Student: The target is an XRE family transcriptional regulator: MNNTVLEFEDQIGLKPTSACRLMGVAYSTYAQYRSGRRDLPLYHEHHMRALLLLAKGELRSLILEYVDDL

The starting antibody Fv, numbered sequentially along each chain, is: VH: QVQLQESGPGLVKPSQTLSLTCTVSGYSISRYGEYNWIRQHPGKGLEWIGYILAGGRTNYNPSLKSRVTISRDTSKNQFSLKLSSVTAADTAVYYCARENWNSSYWGQGTLVTVSS VL: DVVMTQSPLSLPVTLGQPASISCRSSQSLLYNGVDNFLEWFQQRPGQSPRLLIYGASTRASGVPDRFSGSGSGTDFTLKISRVEAEDVGVYYCYQTYKYPPTFGQGTKLEIK

Folding the sequences together gives this model.
């Protein structure tokens, strides 16, 4: 299991199927990052870190824009 | 479970600096969240003072901005409020709160009285 | 600043009866046609505020389903379908659309 991916999900409060949509990553690829079967690219790690710097309203706006199934 | 606890002097003299600390347990303040200070005036409502984000960015109520500093010490898992040049109008119950897009956790609050 | 106006300011209710609290904002809180940056808090006597509703209508985790929120833009309502003794306290609406975030003046709910 990739701790960076798991910590991201826990911090933003999204299940994996929603978190992948926020990241713009197909679920099958995201699941491979999550499991550790595929190394998480640095640009995705940077993206996750950037999202975790947002104020709650900024993050909520992005979630609602990209995640259909809350 | 995430818990927040305010601490600091309950009595502050006019013109001095009000200084409060929020100690967070069960959650690292380096993790995502808005780490807020909010106050509740006697017989009045709630007023947002400002926040510090997990990355260190701050935002302050414009009405207080010239007198407010919010900071953090991640090694102690604490974030702090300083409000300078206080008057009786700053007498209130002060809360710290961690907020994200879908949840909100508040401390119990601490009364600060500004009096000679 | 965005002004949040609650009505009524005092709300005596008989146990088991419904309660309704209105909140109006001086500016629209609707973002991108879909999300309202409006929250409801409950403050029981002697306690700190507790989040009940976010996004105008979504219950926070652990909030009983007798609480519901509705409205959009500038007019919002919190409803309690059947008031219980534990519901006594002050209810605040809170906007997070524009800085500074601002609270309504509160509605005190009492059992008569």
């Amino acid at each position: 299991m990739n701790n960076t991916v798991l910590e991201f999900e826990d911090q933003i409060g999204l299940k994996p199927t929603s978190a992948c949509r926020l990241m713009g990553v197909a679920y099958s690829t995201y699941a491979q990052y999550r499991s550790g079967r595929r190394d998480l690219p640095l640009y995705h790690e940077h993206h996750m870190r950037a999202l975790l710097l947002l104020a709650k309203g900024e993050l909520r706006s992005l979630i609602l824009e990209y995640v259909d199934d809350l | 479970q995430v818990q927040l606890q305010e601490s600091g002097p309950g009595l502050v003299k006019p013109s001095q600096t009000l200084s409060l600390t929020c100690t967070v347990s069960g959650y690292s303040i380096s993790r995502y969240g808005e780490y807020n200070w909010i106050r509740q005036h006697p017989g009045k409502g709630l007023e947002w003072i400002g926040y510090i984000l997990a990355g260190g960015r701050t935002n302050y109520n414009p009405s207080l901005k010239s007198r407010v500093t919010i900071s953090r010490d991640t090694s102690k898992n604490q974030f702090s409020l300083k409000l300078s040049s206080v008057t009786a109008a700053d007498t209130a119950v002060y809360y710290c709160a961690r907020e994200n897009w879908n949840s909100s956790y508040w401390g119990q609050g601490t009364l600060v009285t500004v009096s000679s | 600043d965005v002004v949040m106006t609650q009505s009524p300011l005092s709300l005596p209710v008989t146990l088991g009866q419904p309660a309704s609290i209105s909140c109006r904002s001086s500016q629209s809180l609707l973002y991108n046609g879909v999300d309202n940056f409006l929250e409801w808090f409950q403050q029981r006597p002697g306690q700190s505020p507790r989040l009940l509703i976010y996004g105008a209508s979504t219950r926070a985790s652990g909030v009983p389903d007798r609480f519901s929120g509705s409205g959009s833009g500038t007019d919002f309502t919190l409803k309690i379908s059947r008031v219980e003794a534990e519901d006594v306290g002050v209810y605040y609406c809170y906007q997070t659309y524009k800085y500074p975030p601002t609270f309504g003046q509160g509605t005190k709910l009492e059992i008569k």

How does it sit?

Tutor: All structures and binding outcomes here are computed, not measured. The Fv covers two mostly helical stretches of the target, around E7 to L14 and L52 to L64. VH Y32 and VH W101 lie against nonpolar side chains and hydrogen-bond to the backbone. Salt bridges join VH R31 to target E7 and D10, VH R57 to target E58, VH E99 and VL E39 to target K56, and VL D35 to target R60.

Student: Should I expect VL G55Q to boost binding?

Tutor: No, a decline is predicted. This CDR-L2 glycine only grazes target R60, and with glutamine there is no reliable pose. The position may lack room for a side chain, though the contacts cannot confirm that.

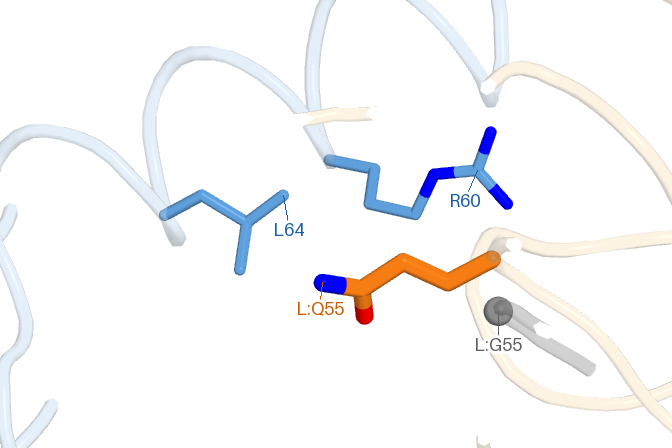
VL G55Q near target R60 and L64, with the old side chain gray, the new one orange and target residues blue. Each close-up shows one of several predicted models, with close polar atoms joined by dashes; some don't hold up in repeat predictions, and the text doesn't count them.

Student: What is the expected outcome of VH Y51M, relative to the best design so far?

Tutor: Binding is likely to be greatly impaired. The CDR-H2 tyrosine hardly reaches target A55, yet methionine leaves the placement uncertain. Perhaps the ring supports neighboring loops in a way a flexible chain cannot.

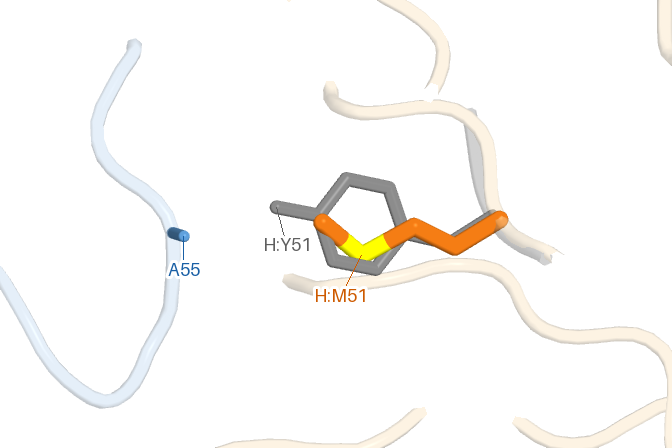
VH Y51M, laid onto the earlier design's pose, with target A55.

Student: Tell me whether VH W101F affects binding.

Tutor: It seems to: predicted binding weakens. In CDR-H3, tryptophan hydrogen-bonds to the backbone of target I12 and packs against L14, R60, I63 and L70. Phenylalanine keeps R60 and I63 and adds L59, but loses the rest, probably because it is smaller and has no ring NH to donate.

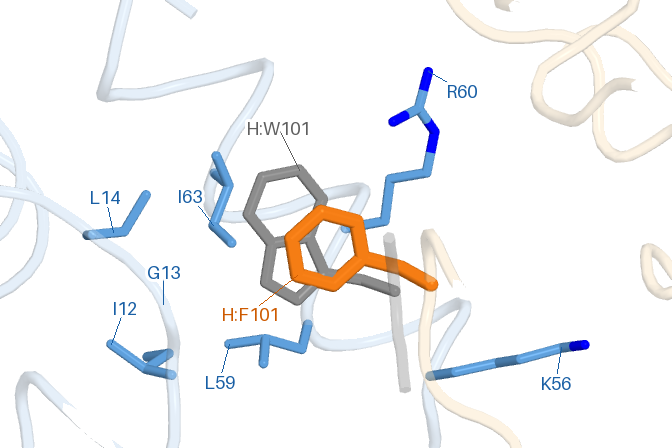
VH W101F among target I12, L14, L59, R60 and I63.

Student: Would the VL Y97L variant bind better or worse than the best design so far?

Tutor: Better, by the prediction. Neither residue at this CDR-L3 position holds a steady target contact. Elsewhere, VH Y32 gains packing against target L54, and VH N100 gains a hydrogen bond to the backbone of target Q11, so the benefit may come indirectly, through how the loops settle. This substitution is carried forward.

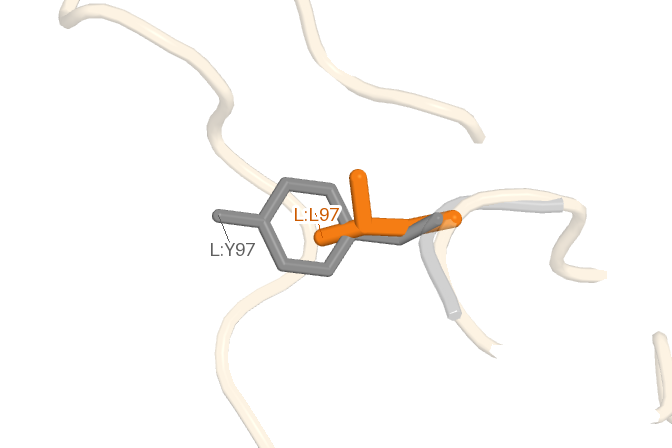
VL Y97L, with no target residue close enough to draw.

Student: With VL Y31E, is binding tightened or loosened?

Tutor: Loosened, as modelled. The CDR-L1 tyrosine rests against target S61, which glutamate only brushes. A broad ring presumably covers that stretch of helix better than a flexible, charged side chain.

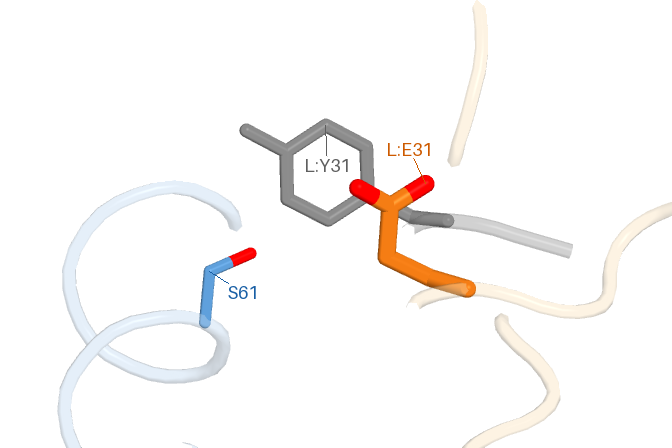
VL Y31E beside target S61.

Student: Is VH N100A a gain or a loss for binding?

Tutor: A large predicted gain. The CDR-H3 asparagine hydrogen-bonds to the backbone of target Q11, whereas alanine merely skims K56. VH Y32 also loses its packing against target L54 and its hydrogen bonds to the L54 and A55 backbone. These losses do not explain the improvement, though a smaller residue may let neighboring VH W101 seat better. This variant becomes the best design so far.

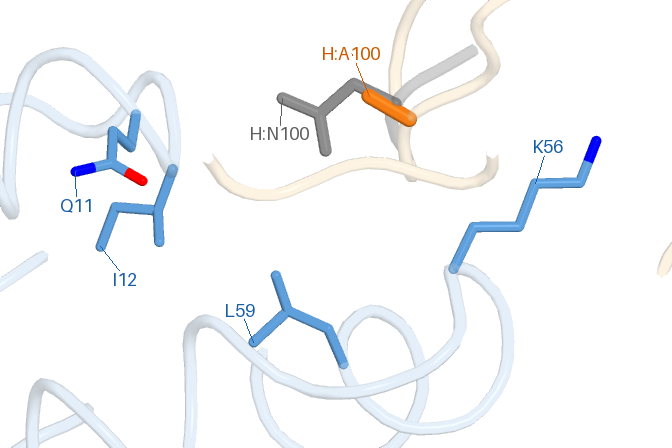
VH N100A near target Q11, I12, K56 and L59.

Student: Should I expect a boost from VH E34L?

Tutor: No, expect a steep decline. This CDR-H1 glutamate packs against target A55 and K56 and hydrogen-bonds to the K56 backbone. Leucine cannot accept that bond, which may be why no dependable pose emerges.

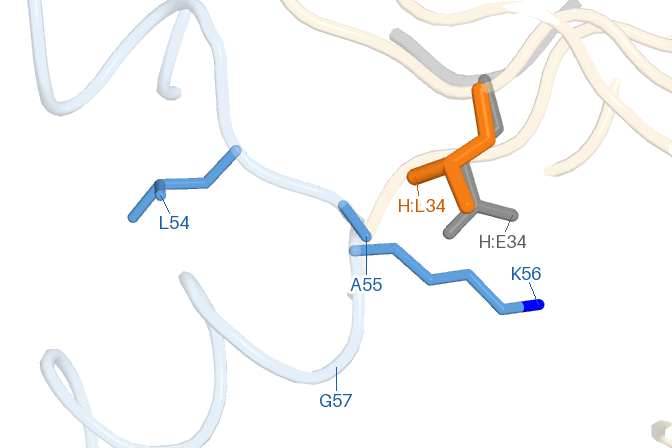
VH E34L, laid onto the earlier design's pose, with target A55, K56 and G57.

Student: How is VH Y32I expected to compare with the best design so far?

Tutor: Predicted binding is severely impaired. Isoleucine preserves the backbone hydrogen bond to target Q11 and the packing against Q11 and L52, but no longer reaches L59. Being hydrophobic is apparently not enough at this CDR-H1 position: the ring's length and flat shape seem to matter.

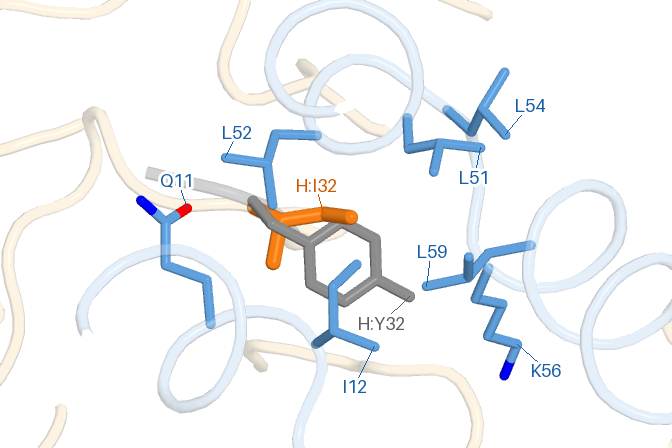
VH Y32I among target Q11, L52 and L59.

Student: Does VL Y54D affect binding?

Tutor: It appears to: modelled binding weakens sharply. This framework tyrosine packs against target R60, and aspartate forms a salt bridge with it instead. Meanwhile, VH W101 loses contact with target L59, and VL T96 with target K56. The charge pair seems a poor substitute for a ring lying against the arginine.

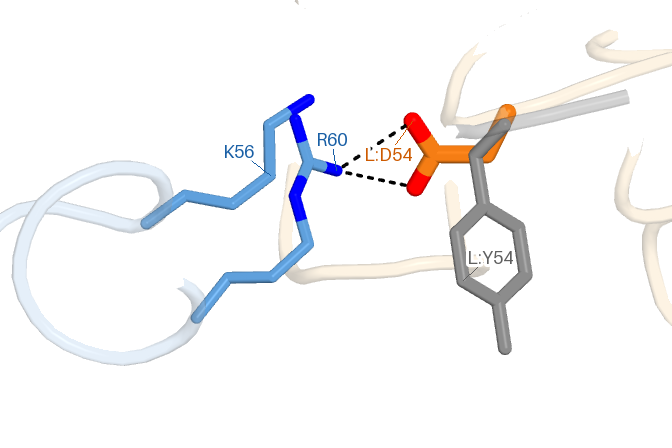
VL Y54D near target K56 and R60.

Student: Would VL Y54F bind better or worse than the best design so far?

Tutor: Neither; it is predicted to be about the same. Phenylalanine keeps the packing against target R60, and VL E39 gains a salt bridge to that arginine. Together with the aspartate result, this suggests that the ring counts and the hydroxyl is dispensable. Tyrosine stays.

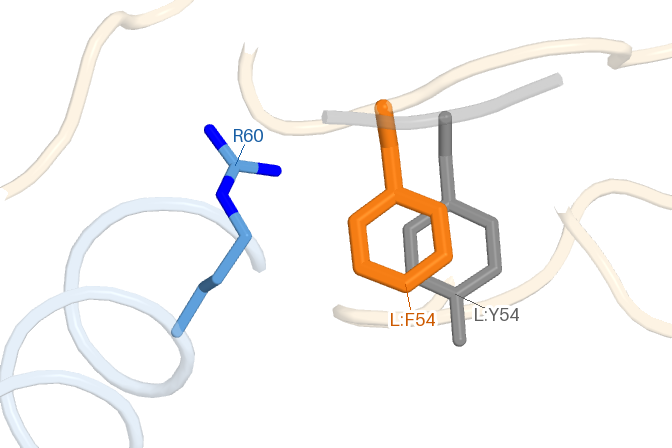
VL Y54F beside target R60.

Student: Does VH R98L tighten or loosen binding?

Tutor: It loosens it greatly, going by the prediction. The arginine only grazes target Q11, and leucine has no lasting contact. However, VH W101 loses target L14 and L70, and VH E34 loses target A55. New packing elsewhere, against target I12, K56 and R60, does not compensate. The arginine may hold CDR-H3 in shape from its base.

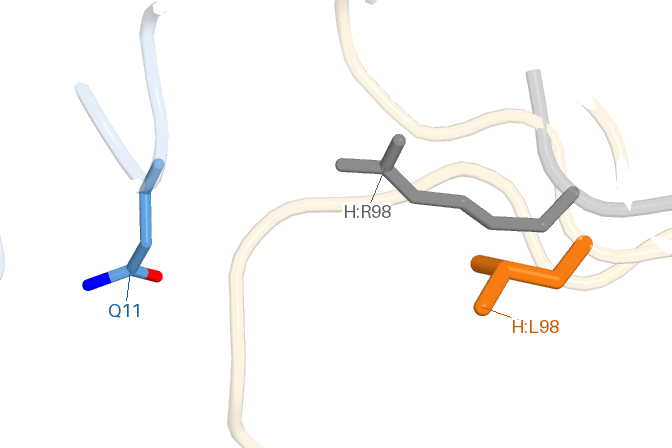
VH R98L near target Q11.

Student: Is VL Y99Q a gain or a loss?

Tutor: Seemingly neither; the prediction is a wash. The CDR-L3 tyrosine scarcely meets target A55, and glutamine makes no steady contact, so little appears to be at stake. The substitution is not kept.

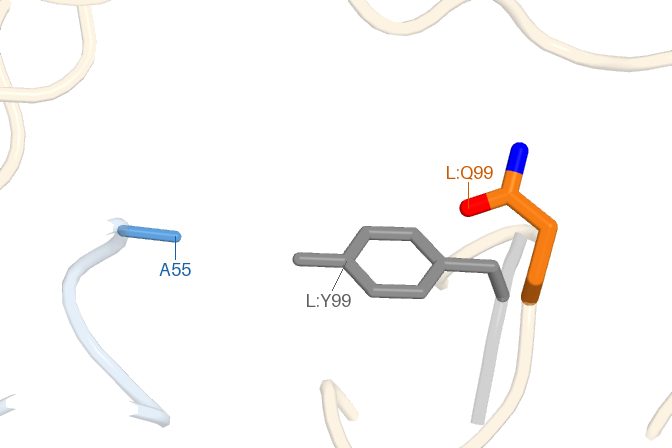
VL Y99Q near target A55.

Student: Should I expect VL F37T to improve binding?

Tutor: No, a decline is predicted. The CDR-L1 phenylalanine lies against target G57, where the absence of a side chain lets a ring approach the helix closely. Threonine gives that up and only brushes R60. A new hydrogen bond from VL N32 to target S61 is apparently too little in exchange.

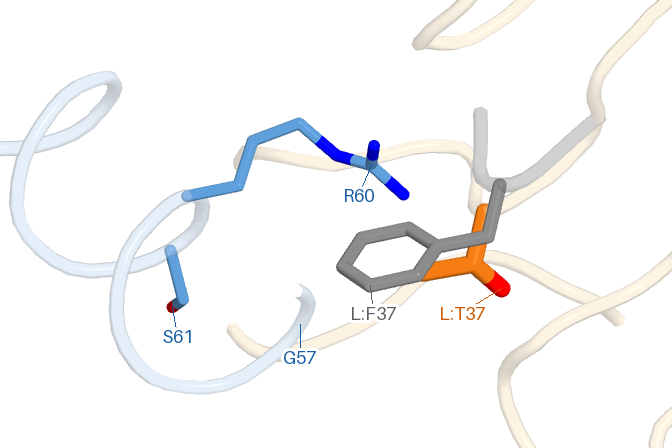
VL F37T near target G57, R60 and S61.

Student: What is the expected outcome of VH E34G?

Tutor: Binding is likely impaired relative to the best design so far. Glycine loses glutamate's hold on target A55 and K56, and VL D35 stops packing against target R60. Both replacements remove the hydrogen-bonding side chain, but leucine fares worse, perhaps because it also puts nonpolar bulk against a polar backbone group.

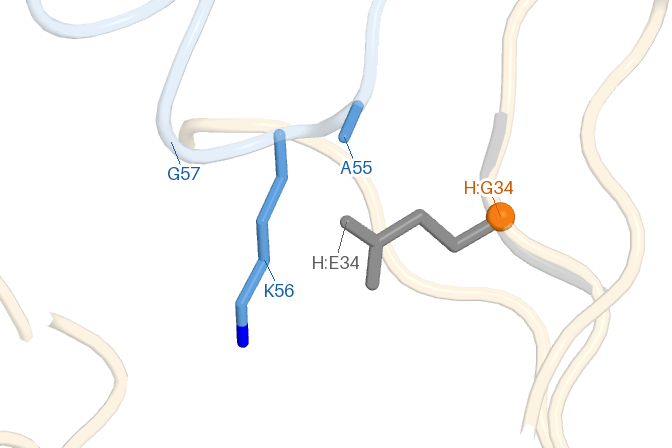
VH E34G beside target A55, K56 and G57.

Student: Tell me whether VH W101D affects binding.

Tutor: It seems to: computed binding weakens drastically. In the best design so far, tryptophan bonds to the backbone of target I12 and packs against L14, K56, L59, R60, I63 and L70. Aspartate keeps only R60, adding a salt bridge, while VL D35 and VL Y54 lose their packing against that arginine. Despite some new contacts elsewhere, a small charged group seems ill suited to this largely nonpolar pocket.

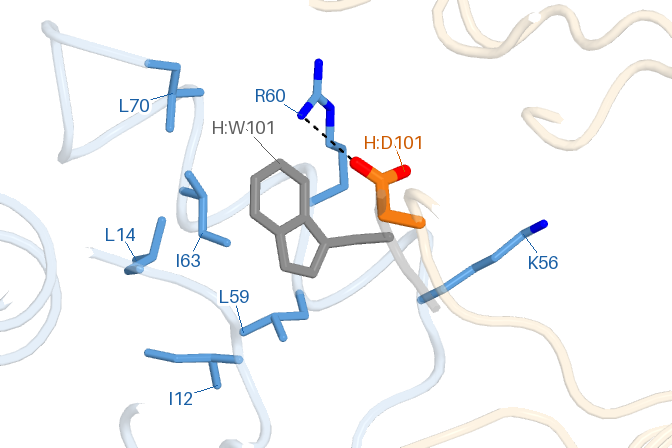
VH W101D among target I12, L14, L59, R60, I63 and L70.

Student: Would VL Y31L bind better or worse than the best design so far?

Tutor: Much worse, as predicted. Leucine still packs against target S61, but VH W101 loses target L70. The local contacts do not explain so large a drop. Since glutamate also falls short, the tyrosine may help set how the whole Fv sits.

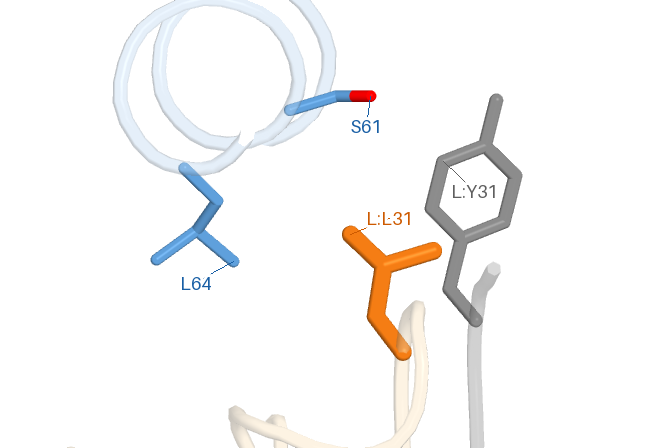
VL Y31L near target S61 and L64.

Student: Which design is best overall?

Tutor: The one carrying VL Y97L and VH N100A. It has a confidently modelled interface and is predicted to bind far better than the start.

Its sequence is: VH: QVQLQESGPGLVKPSQTLSLTCTVSGYSISRYGEYNWIRQHPGKGLEWIGYILAGGRTNYNPSLKSRVTISRDTSKNQFSLKLSSVTAADTAVYYCAREAWNSSYWGQGTLVTVSS VL: DVVMTQSPLSLPVTLGQPASISCRSSQSLLYNGVDNFLEWFQQRPGQSPRLLIYGASTRASGVPDRFSGSGSGTDFTLKISRVEAEDVGVYYCYQTLKYPPTFGQGTKLEIK

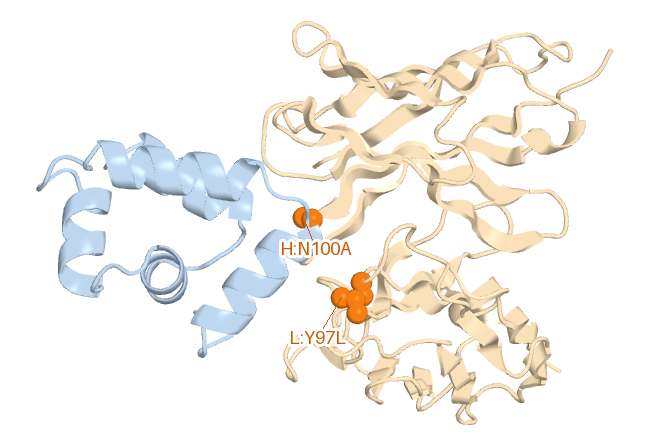
The whole final complex, with the target pale blue, the binder pale orange and the side chains that differ from the start as orange spheres.

Student: What does this target want from a binder?

Tutor: The predictions favor aromatic rings at the main contacts: tryptophan at VH 101 in the pocket around target L14, L59 and I63, tyrosine at VH 32 against target L52 and L59, tyrosine at VL 31 on target S61, phenylalanine at VL 37 on target G57, and either tyrosine or phenylalanine at VL 54 against target R60. They also favor glutamate at VH 34 for the target's K56 backbone. The salt bridges from VH R31, R57 and E99 and VL D35 and E39 persist, though no variant tests them directly.

Where direct contact is sparse, the predictions prefer alanine at VH 100 and leucine at VL 97, while keeping VH Y51, VH R98 and VL G55. They disfavor shrinking the contact rings, trading them for salt bridges to target R60, and assuming that a residue is free to change because it hardly touches the target.